The target is NrdH-redoxin from Archaea.

Target sequence: MKVRIYTTPRCPKCKILKKFLARKGIQFEELNLEDSDVAAELIMRDVFDLTTPILEIGEKLYLEDDLFNNDELNVEKLERILK

Starting antibody Fv, with heavy (HC) and light (LC) chains each numbered sequentially: VH: EVQLVESGGGLIQPGGSLRLSCVVSGFNFRASMMSWIRQAPGKGLEWVSVINTKGQARYADSVKGRFTISRDSSQNTLYLQMNSLRAEDTAVYYCARWGLGPDAWGQGTLVTVSS VL: DIQMTQSPSPLSASVGDRVTITCQASQDIKNFLNWYQQKPGKAPKLLIHDATKLAAGVPSRFSGSGSGTDFTFTISSLQPEDIATYYCQQVSLVPRTFGGGTKVEIK

Computed backbone of the complex, before any changes:
């Protein structure tokens, strides 16, 4: 199962998500969305909003508003996604 | 050569409807997200709408519910259906490729909404 | 919606002057900012993307800097052909809002 996280510098929610994945023992690749090649890939995949973090599992993308309820990580949803 | 050519603008009374067209060439339209941007006379640029490659769209609050963006990849044409037009919709309307790199813009088509 | 505040407007300068335009976002937009040039009667032209990167074919006298909320666009030595209105645009999220524009004029 391929796990990628799209992040930017100075992103508190990115830190929260990375810490959660690490505590679950999940290996992931981190991609910097400020790199225009990385951002262009997401735009080509029809992403309208580049709000970080964005989580990729297999071929599915989960956007920031899928992952967080306001400023709090949606742990229940993430645990279902990661099964 | 990338080209975007808008048409369909004109003079219309408040409450009326117009459909703008943008015929494109020189790039892979089917694989590109597309946008409409407008500029009222003597004023700044205002983003209006975007459509992705799957036909899903987003709109500025000022036009939501009145304007519909659509595309026909077989004709390399982007559309903007404008209903319930208001005086504040008076502007030059630009067709543009949505992107991070070099954006391509058309020359614009003028829509005037006046009694 | 993200508001983009651009200053000064207008701006008068002499040929050869260093011109600086600022743009402030109402929230953090990282480096997701473009700068455009619009000459009278013409469509806008992309000059700078990702806050700092020159678009292809753009002269090196144009530059951009900043990240987060505060951004600067600079013309190192103003040329007569640089008379135009300049716009910033955030491209982080929809709606992709523009600044109000800065009309650059020759004294």
């Amino acid at each position: 199962m391929k796990v990628r996280i799209y992040t930017t510098p100075r992103c508190p929610k990115c830190k929260i998500l990375k810490k959660f994945l690490a505590r679950k023992g999940i290996q992931f690749e981190e991609l910097n969305l400020e790199d225009s090649d990385v951002a262009a890939e997401l735009i080509m995949r029809d992403v309208f909003d580049l709000t970080t973090p964005i989580l990729e599992i297999g071929e599915k993308l989960y956007l920031e508003d899928d992952l967080f309820n306001n400023d709090e990580l949606n742990v229940e949803k993430l645990e279902r996604i990661l099964k | 050569e990338v080209q975007l050519v808008e048409s369909g603008g004109g003079l219309i009374q408040p409450g009326g409807s117009l459909r703008l067209s943008c015929v494109v060439s020189g790039f892979n339209f089917r694989a590109s997200m597309m946008s409409w941007i407008r500029q009222a006379p003597g004023k700044g640029l205002e983003w209006v709408s975007v459509i992705n490659t799957k036909g899903q769209a987003r709109y500025a609050d000022s036009v939501k519910g009145r304007f519909t963006i659509s595309r026909d990849s077989s004709q390399n044409t982007l559309y903007l259906q404008m209903n319930s037009l208001r005086a504040e919709d008076t502007a030059v309307y630009y067709c543009a490729r949505w992107g991070l790199g070099p954006d391509a813009w058309g020359q614009g088509t003028l829509v005037t909404v006046s009694s | 919606d993200i508001q983009m505040t651009q200053s000064p407007s207008p701006l008068s300068a002499s040929v050869g002057d260093r011109v600086t335009i600022t743009c402030q976002a109402s929230q953090d937009i990282k480096n997701f900012l473009n700068w455009y040039q619009q000459k009278p009667g013409k469509a806008p032209k992309l000059l700078i993307h990702d806050a700092t990167k020159l678009a292809a074919g753009v002269p090196s006298r144009f530059s951009g800097s900043g990240s987060g909320t505060d951004f600067t666009f600079t013309i190192s030595s103003l040329q007569p052909e640089d008379i135009a209105t300049y716009y910033c645009q955030q491209v982080s999220l929809v709606p992709r809002t523009f600044g109000g524009g800065t009309k650059v004029e020759i004294k």

All structures and binding effects described here are computed predictions, not measurements.

## Mutant 1: HC Q56M and LC K30Y

The bottom line on HC Q56M with LC K30Y is improved predicted binding. In CDR-H2, methionine lies against target Phe48, as glutamine does. In CDR-L1, tyrosine keeps lysine's contacts with target Thr8 and Glu34 and adds packing and a hydrogen bond to Thr51. Nearby, LC Phe32 reaches target Ala39. The new contacts suggest that tyrosine matters more, but neither replacement is tested alone. This mutant becomes the reference, the best design so far, on which subsequent replacements are made.

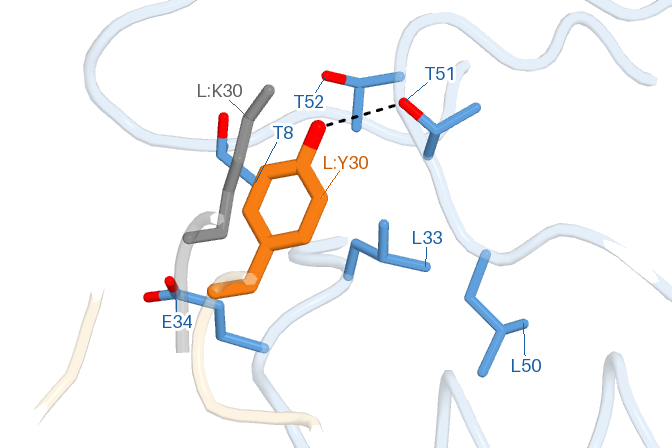
LC K30Y near target Thr8, Glu34 and Thr51, with the old side chain gray, the new one orange and target residues blue. In every panel, a dashed line is a polar contact in that particular model; the description keeps to bonds found in a majority of the models.

## Mutant 2: HC L100K and LC L93Y

HC L100K with LC L93Y likely disfavors complex formation, and strongly. In the reference, HC Leu100 of CDR-H3 covers the helical target residues Ala39 and Ile43, while LC Leu93 of CDR-L3 meets target Asp49 and Thr51. The mutant cannot be placed reliably on the target. Burying a charge against the nonpolar helix patch is a plausible cause, though the tyrosine may contribute.

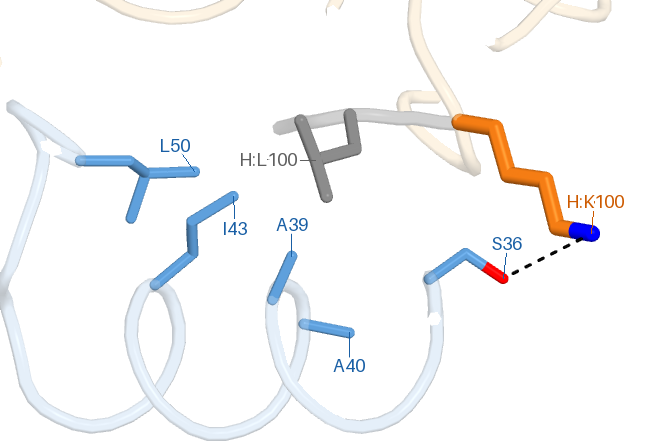
HC L100K beside target Ala39, Ile43 and Leu50.

## Mutant 3: LC S92R and LC L93K

Given LC S92R and LC L93K, predicted binding rises. Arginine preserves the backbone-to-backbone hydrogen bond with target Leu50, and its longer side chain lies along Leu50 and Thr51. It also hydrogen-bonds to Thr51, while LC Tyr30 gives up its own bond there. Lysine loses leucine's contact with target Thr51 but stays against Asp49, where a positive charge should be welcome. Both replacements enter the reference.

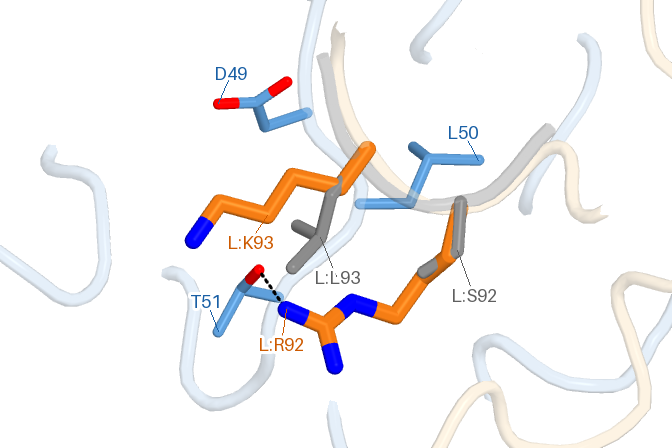
LC S92R and LC L93K with target Asp49, Leu50 and Thr51.

## Mutant 4: HC N52M and LC Y30N

The binder is altered by HC N52M and LC Y30N, and its modelled grip loosens greatly. In the reference, HC Asn52 of CDR-H2 fits against target Asp46 and Phe48. LC Tyr30 touches target Thr8, Glu34 and Thr51 and now hydrogen-bonds to Thr52. No dependable complex emerges for the mutant. Asparagine may be too short to stand in for tyrosine, or methionine too long for its site.

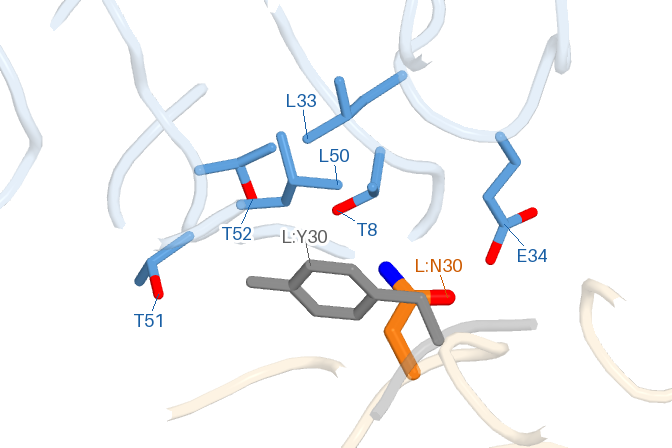
LC Y30N, overlaid on the reference pose, near target Thr8, Glu34 and Thr52.

## Mutant 5: LC R92Y

For LC R92Y, we'd expect binding on par with the reference. Tyrosine retains the backbone bond to target Leu50 and the packing against Leu50 and Thr51, but not the hydrogen bond to Thr51. LC Tyr30 trades its bonds to target Thr52 for contact with Pro9 and Arg10. Either large side chain apparently serves here, and the reference keeps arginine.

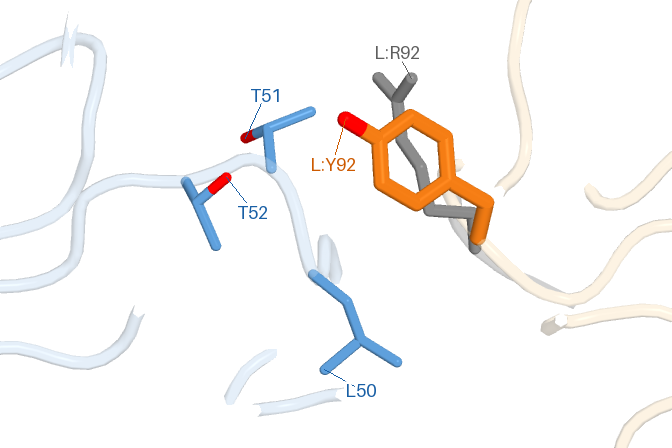
LC R92Y beside target Leu50, Thr51 and Thr52.

## Mutant 6: HC R58G and LC V91A

The binder bearing HC R58G and LC V91A falls far short of the reference in the predictions. HC Arg58 of CDR-H2 normally flanks target Phe48, whereas LC Val91 only grazes target Leu50. The mutant's binding geometry is uncertain. Glycine probably removes one wall around Phe48, although the pair's effects cannot be separated.

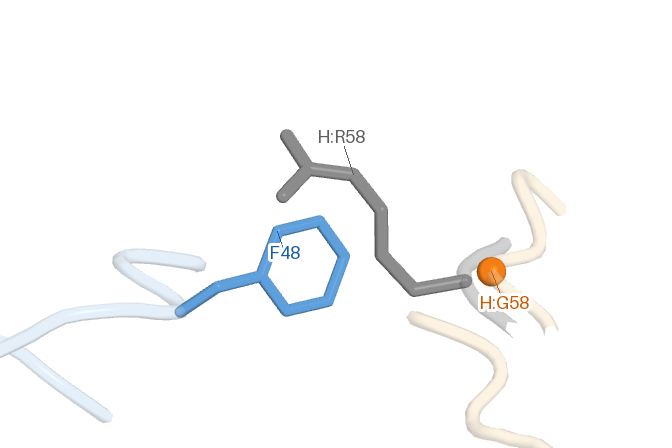
HC R58G, overlaid on the reference pose, with target Phe48.

## Mutant 7: HC T53K and LC N31H

The bottom line on HC T53K with LC N31H is poorer predicted binding. Lysine reaches the backbone of target Met44 but sacrifices threonine's side-chain hydrogen bond to Asp46, and the salt bridge from HC Lys54 to Asp46 disappears. Histidine still touches target Glu34, without asparagine's bond to its backbone. Losses at either site could explain the decline.

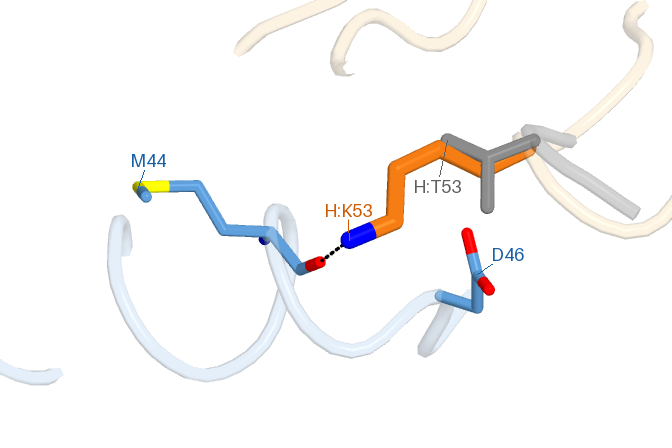
HC T53K with target Met44 and Asp46.

## Mutant 8: HC N52H and LC F32V

HC N52H with LC F32V likely disfavors complex formation by a wide margin. The ring of LC Phe32 spans target Leu33, Ala39 and Leu50, a hydrophobic patch that valine is probably too small to cover. Histidine may also crowd the place where HC Asn52 meets target Asp46 and Phe48. With no trustworthy model of this complex, both ideas remain inferences.

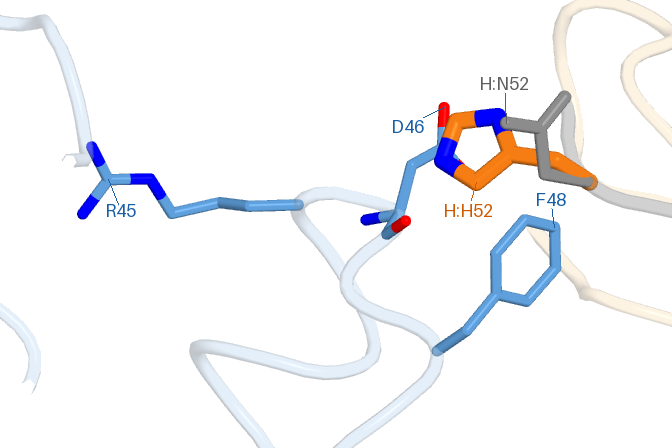
HC N52H, overlaid on the reference pose, near target Arg45, Asp46 and Phe48.

## Mutant 9: LC K53E

Given LC K53E, predicted binding stays level. This CDR-L2 lysine only brushes target Ser36, and glutamate makes no lasting contact. The position seems too peripheral for a charge reversal to matter, and the replacement is not kept.

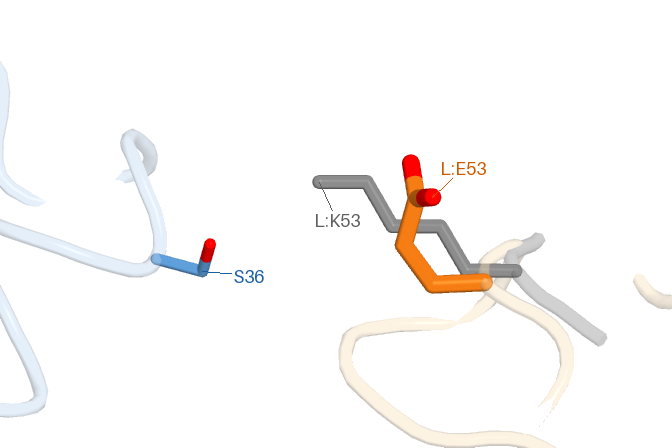
LC K53E near target Ser36.

## Mutant 10: LC Y30R

The binder is altered by LC Y30R alone, and its computed grip is much loosened. Tyrosine's packing against target Thr8, Glu34 and Thr51 and its bonds to Thr52 give way to no well-defined complex. Since the starting design docks with lysine here, positive charge alone is an unlikely explanation. The fit of a flat ring tipped with a hydroxyl probably matters.

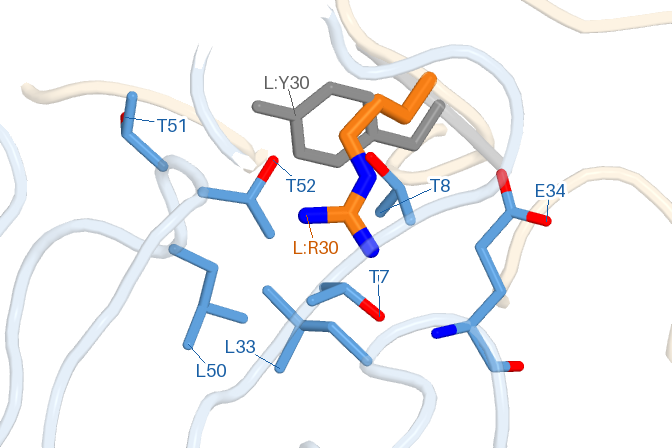
LC Y30R, overlaid on the reference pose, among target Thr8, Glu34, Thr51 and Thr52.

## Mutant 11: LC N31D

For LC N31D, we'd expect weaker binding than the reference's. Asparagine donates a hydrogen bond to the backbone of target Glu34. Aspartate has nearly the same shape but cannot donate that bond, and it puts a negative charge beside Glu34's own. Both effects plausibly count against it.

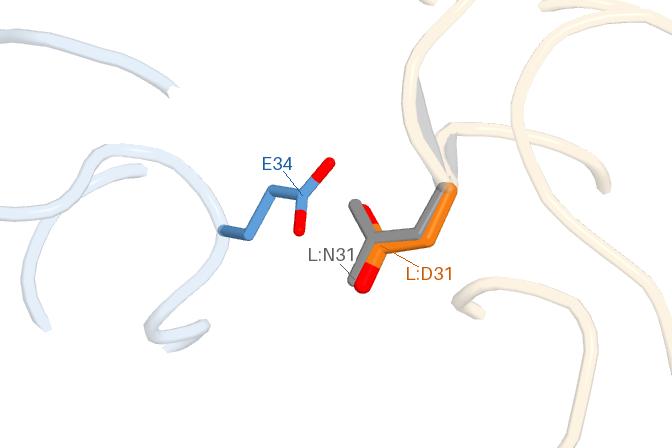
LC N31D beside target Glu34.

## Mutant 12: HC T53Y and HC G99N

The binder bearing HC T53Y and HC G99N is predicted to underperform the reference. Tyrosine rests on target Met44 and abandons threonine's hydrogen bonds to Asp46, while asparagine loses glycine's faint contact with target Ile43. HC Met33 and HC Asn52 also lose packing. A new salt bridge from HC Arg58 to target Asp46 apparently cannot offset this rearrangement.

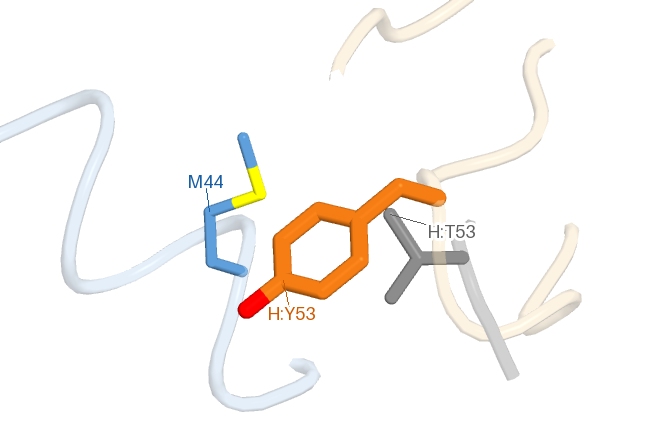
HC T53Y near target Met44, with the reference binder overlaid on the new pose.

## Mutant 13: HC V50I

The bottom line on HC V50I is poorer computed binding. Both side chains touch target Phe48 from CDR-H2. Contacts appear elsewhere, including a bond from LC Arg96 to the Phe48 backbone, but HC Leu100 leaves target Ile43. The extra carbon may disturb a snug fit, though the contacts do not clearly explain the result.

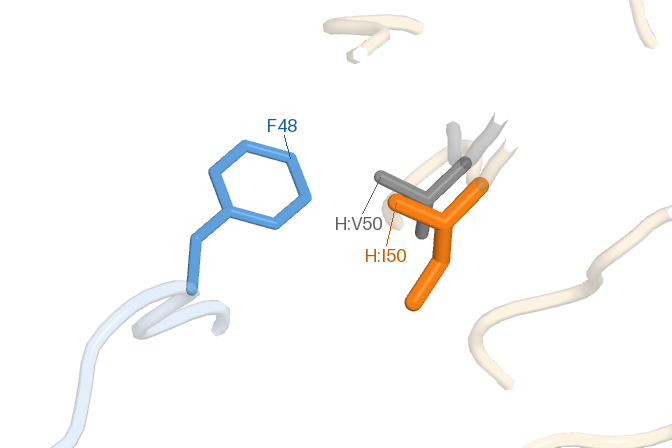
HC V50I against target Phe48.

## Mutant 14: LC Y30E and LC V94I

LC Y30E with LC V94I likely disfavors complex formation severely. Glutamate touches and hydrogen-bonds to target Thr8 but lacks tyrosine's contacts with Glu34, Thr51 and Thr52. LC Phe32 and LC Arg92 lose contacts too. Isoleucine keeps valine's backbone bond to target Asp49 and adds packing with Phe48, so suspicion falls mainly on glutamate.

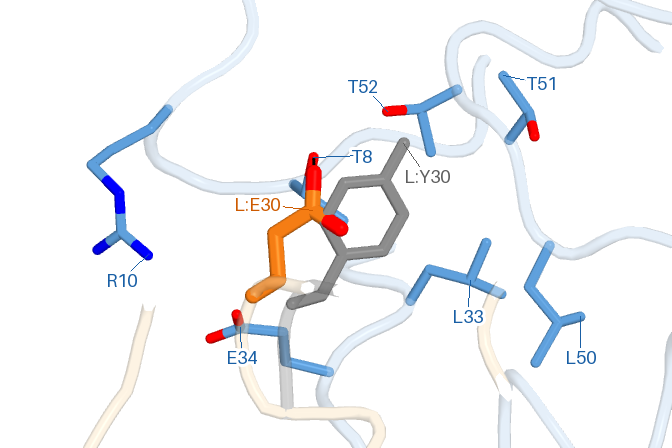
LC Y30E among target Thr8, Glu34, Thr51 and Thr52.

## Mutant 15: HC W98F

Given HC W98F, predicted binding rises. Tryptophan in CDR-H3 only skims target Ile43 and Phe48, whereas phenylalanine settles against Ile43. The smaller, wholly nonpolar ring seems to fit this helix surface better, even though HC Leu100 loses touch with target Ser36. The replacement joins the reference.

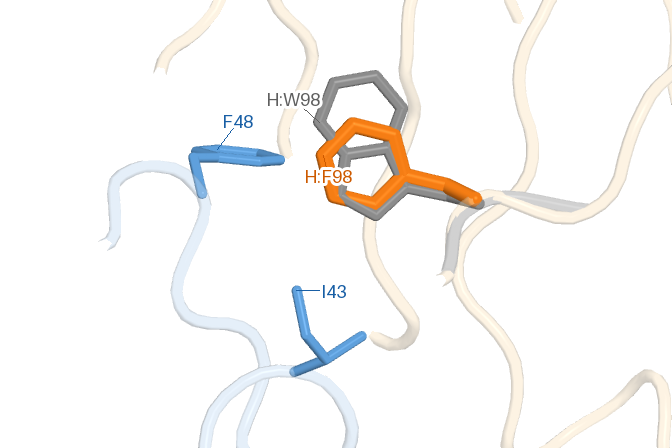
HC W98F with target Ile43 and Phe48.

## Mutant 16: HC N28D and HC P102S

The binder is altered by HC N28D and HC P102S, and its modelled grip stays much as it was. These positions, in CDR-H1 and CDR-H3 respectively, make no persistent target contact before or after, which fits the neutral result. Neither replacement is kept.

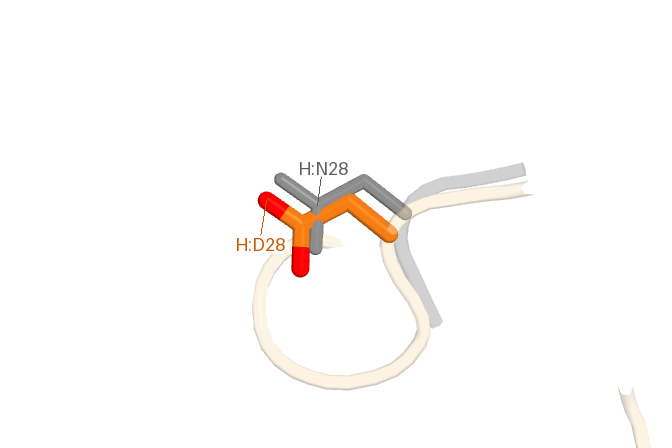
HC N28D, with no target residue close enough to draw.

## Mutant 17: HC A31G and HC G99D

For HC A31G with HC G99D, we'd expect weaker binding than the reference's. HC position 31 stays clear of the target, and aspartate grazes target Ala40 where glycine grazes Ile43. Contacts are gained elsewhere, so they do not explain the decline. A charge beside the nonpolar helix face, or a more flexible CDR-H1, might be responsible.

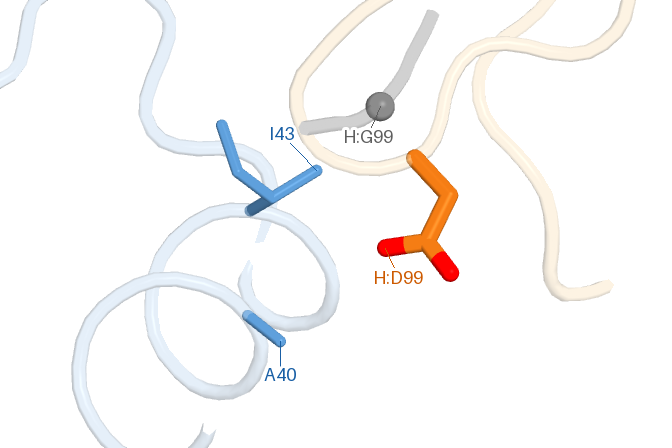
HC G99D near target Ala40 and Ile43.

## Mutant 18: HC R30S and HC P102S

The binder bearing HC R30S and HC P102S is predicted to perform like the reference. Neither the old nor the new residues engage the target steadily, so there is presumably little to gain or lose. The reference stands.

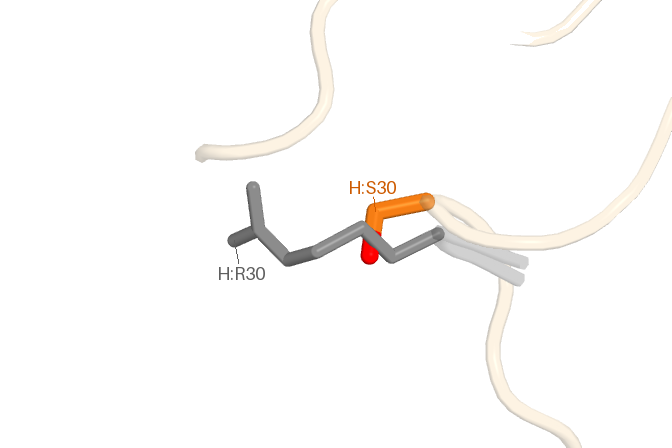
HC R30S, with no target residue near enough to show.

## What the target wants from a binder

The best design is mutant 15, which carries HC Q56M and W98F with LC K30Y, S92R and L93K. Its predicted binding is far better than the starting design's, and its interface is modelled with confidence.

Final sequence: VH: EVQLVESGGGLIQPGGSLRLSCVVSGFNFRASMMSWIRQAPGKGLEWVSVINTKGMARYADSVKGRFTISRDSSQNTLYLQMNSLRAEDTAVYYCARFGLGPDAWGQGTLVTVSS VL: DIQMTQSPSPLSASVGDRVTITCQASQDIYNFLNWYQQKPGKAPKLLIHDATKLAAGVPSRFSGSGSGTDFTFTISSLQPEDIATYYCQQVRKVPRTFGGGTKVEIK

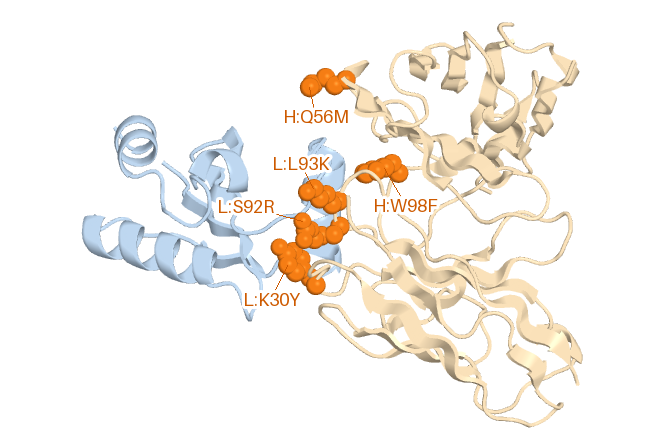
The final complex, with the target pale blue, the binder pale orange and side chains that differ from the start as orange spheres.

On the heavy chain, the predictions favor well-fitted nonpolar side chains against the target helix: HC Phe98 on Ile43, and HC Leu100 on Ala39 and Ile43. Target Phe48 is best surrounded by HC Met33, Val50, Asn52 and Arg58. Target Asp46 calls for a small hydrogen-bond donor and a positive charge, supplied by HC Thr53 and Lys54. HC Met56 has no steady contact in the final model, so its value is uncertain.

On the light chain, they favor aromatic rings at LC Tyr30 and Phe32, and a neutral donor, LC Asn31, facing target Glu34. CDR-L3 holds target Asp49 and Leu50 through its backbone, with a large side chain, arginine or tyrosine, at LC position 92 and lysine beside it.

The predictions argue against replacing LC Tyr30, putting an acid beside target Glu34, or enlarging HC Val50. Paired replacements suggest, less certainly, avoiding charges against the nonpolar helix face, larger residues at HC positions 52 and 53, and smaller ones in place of HC Arg58 or LC Phe32. The peripheral replacements tried at HC positions 28, 30 and 102 and LC position 53 make little predicted difference.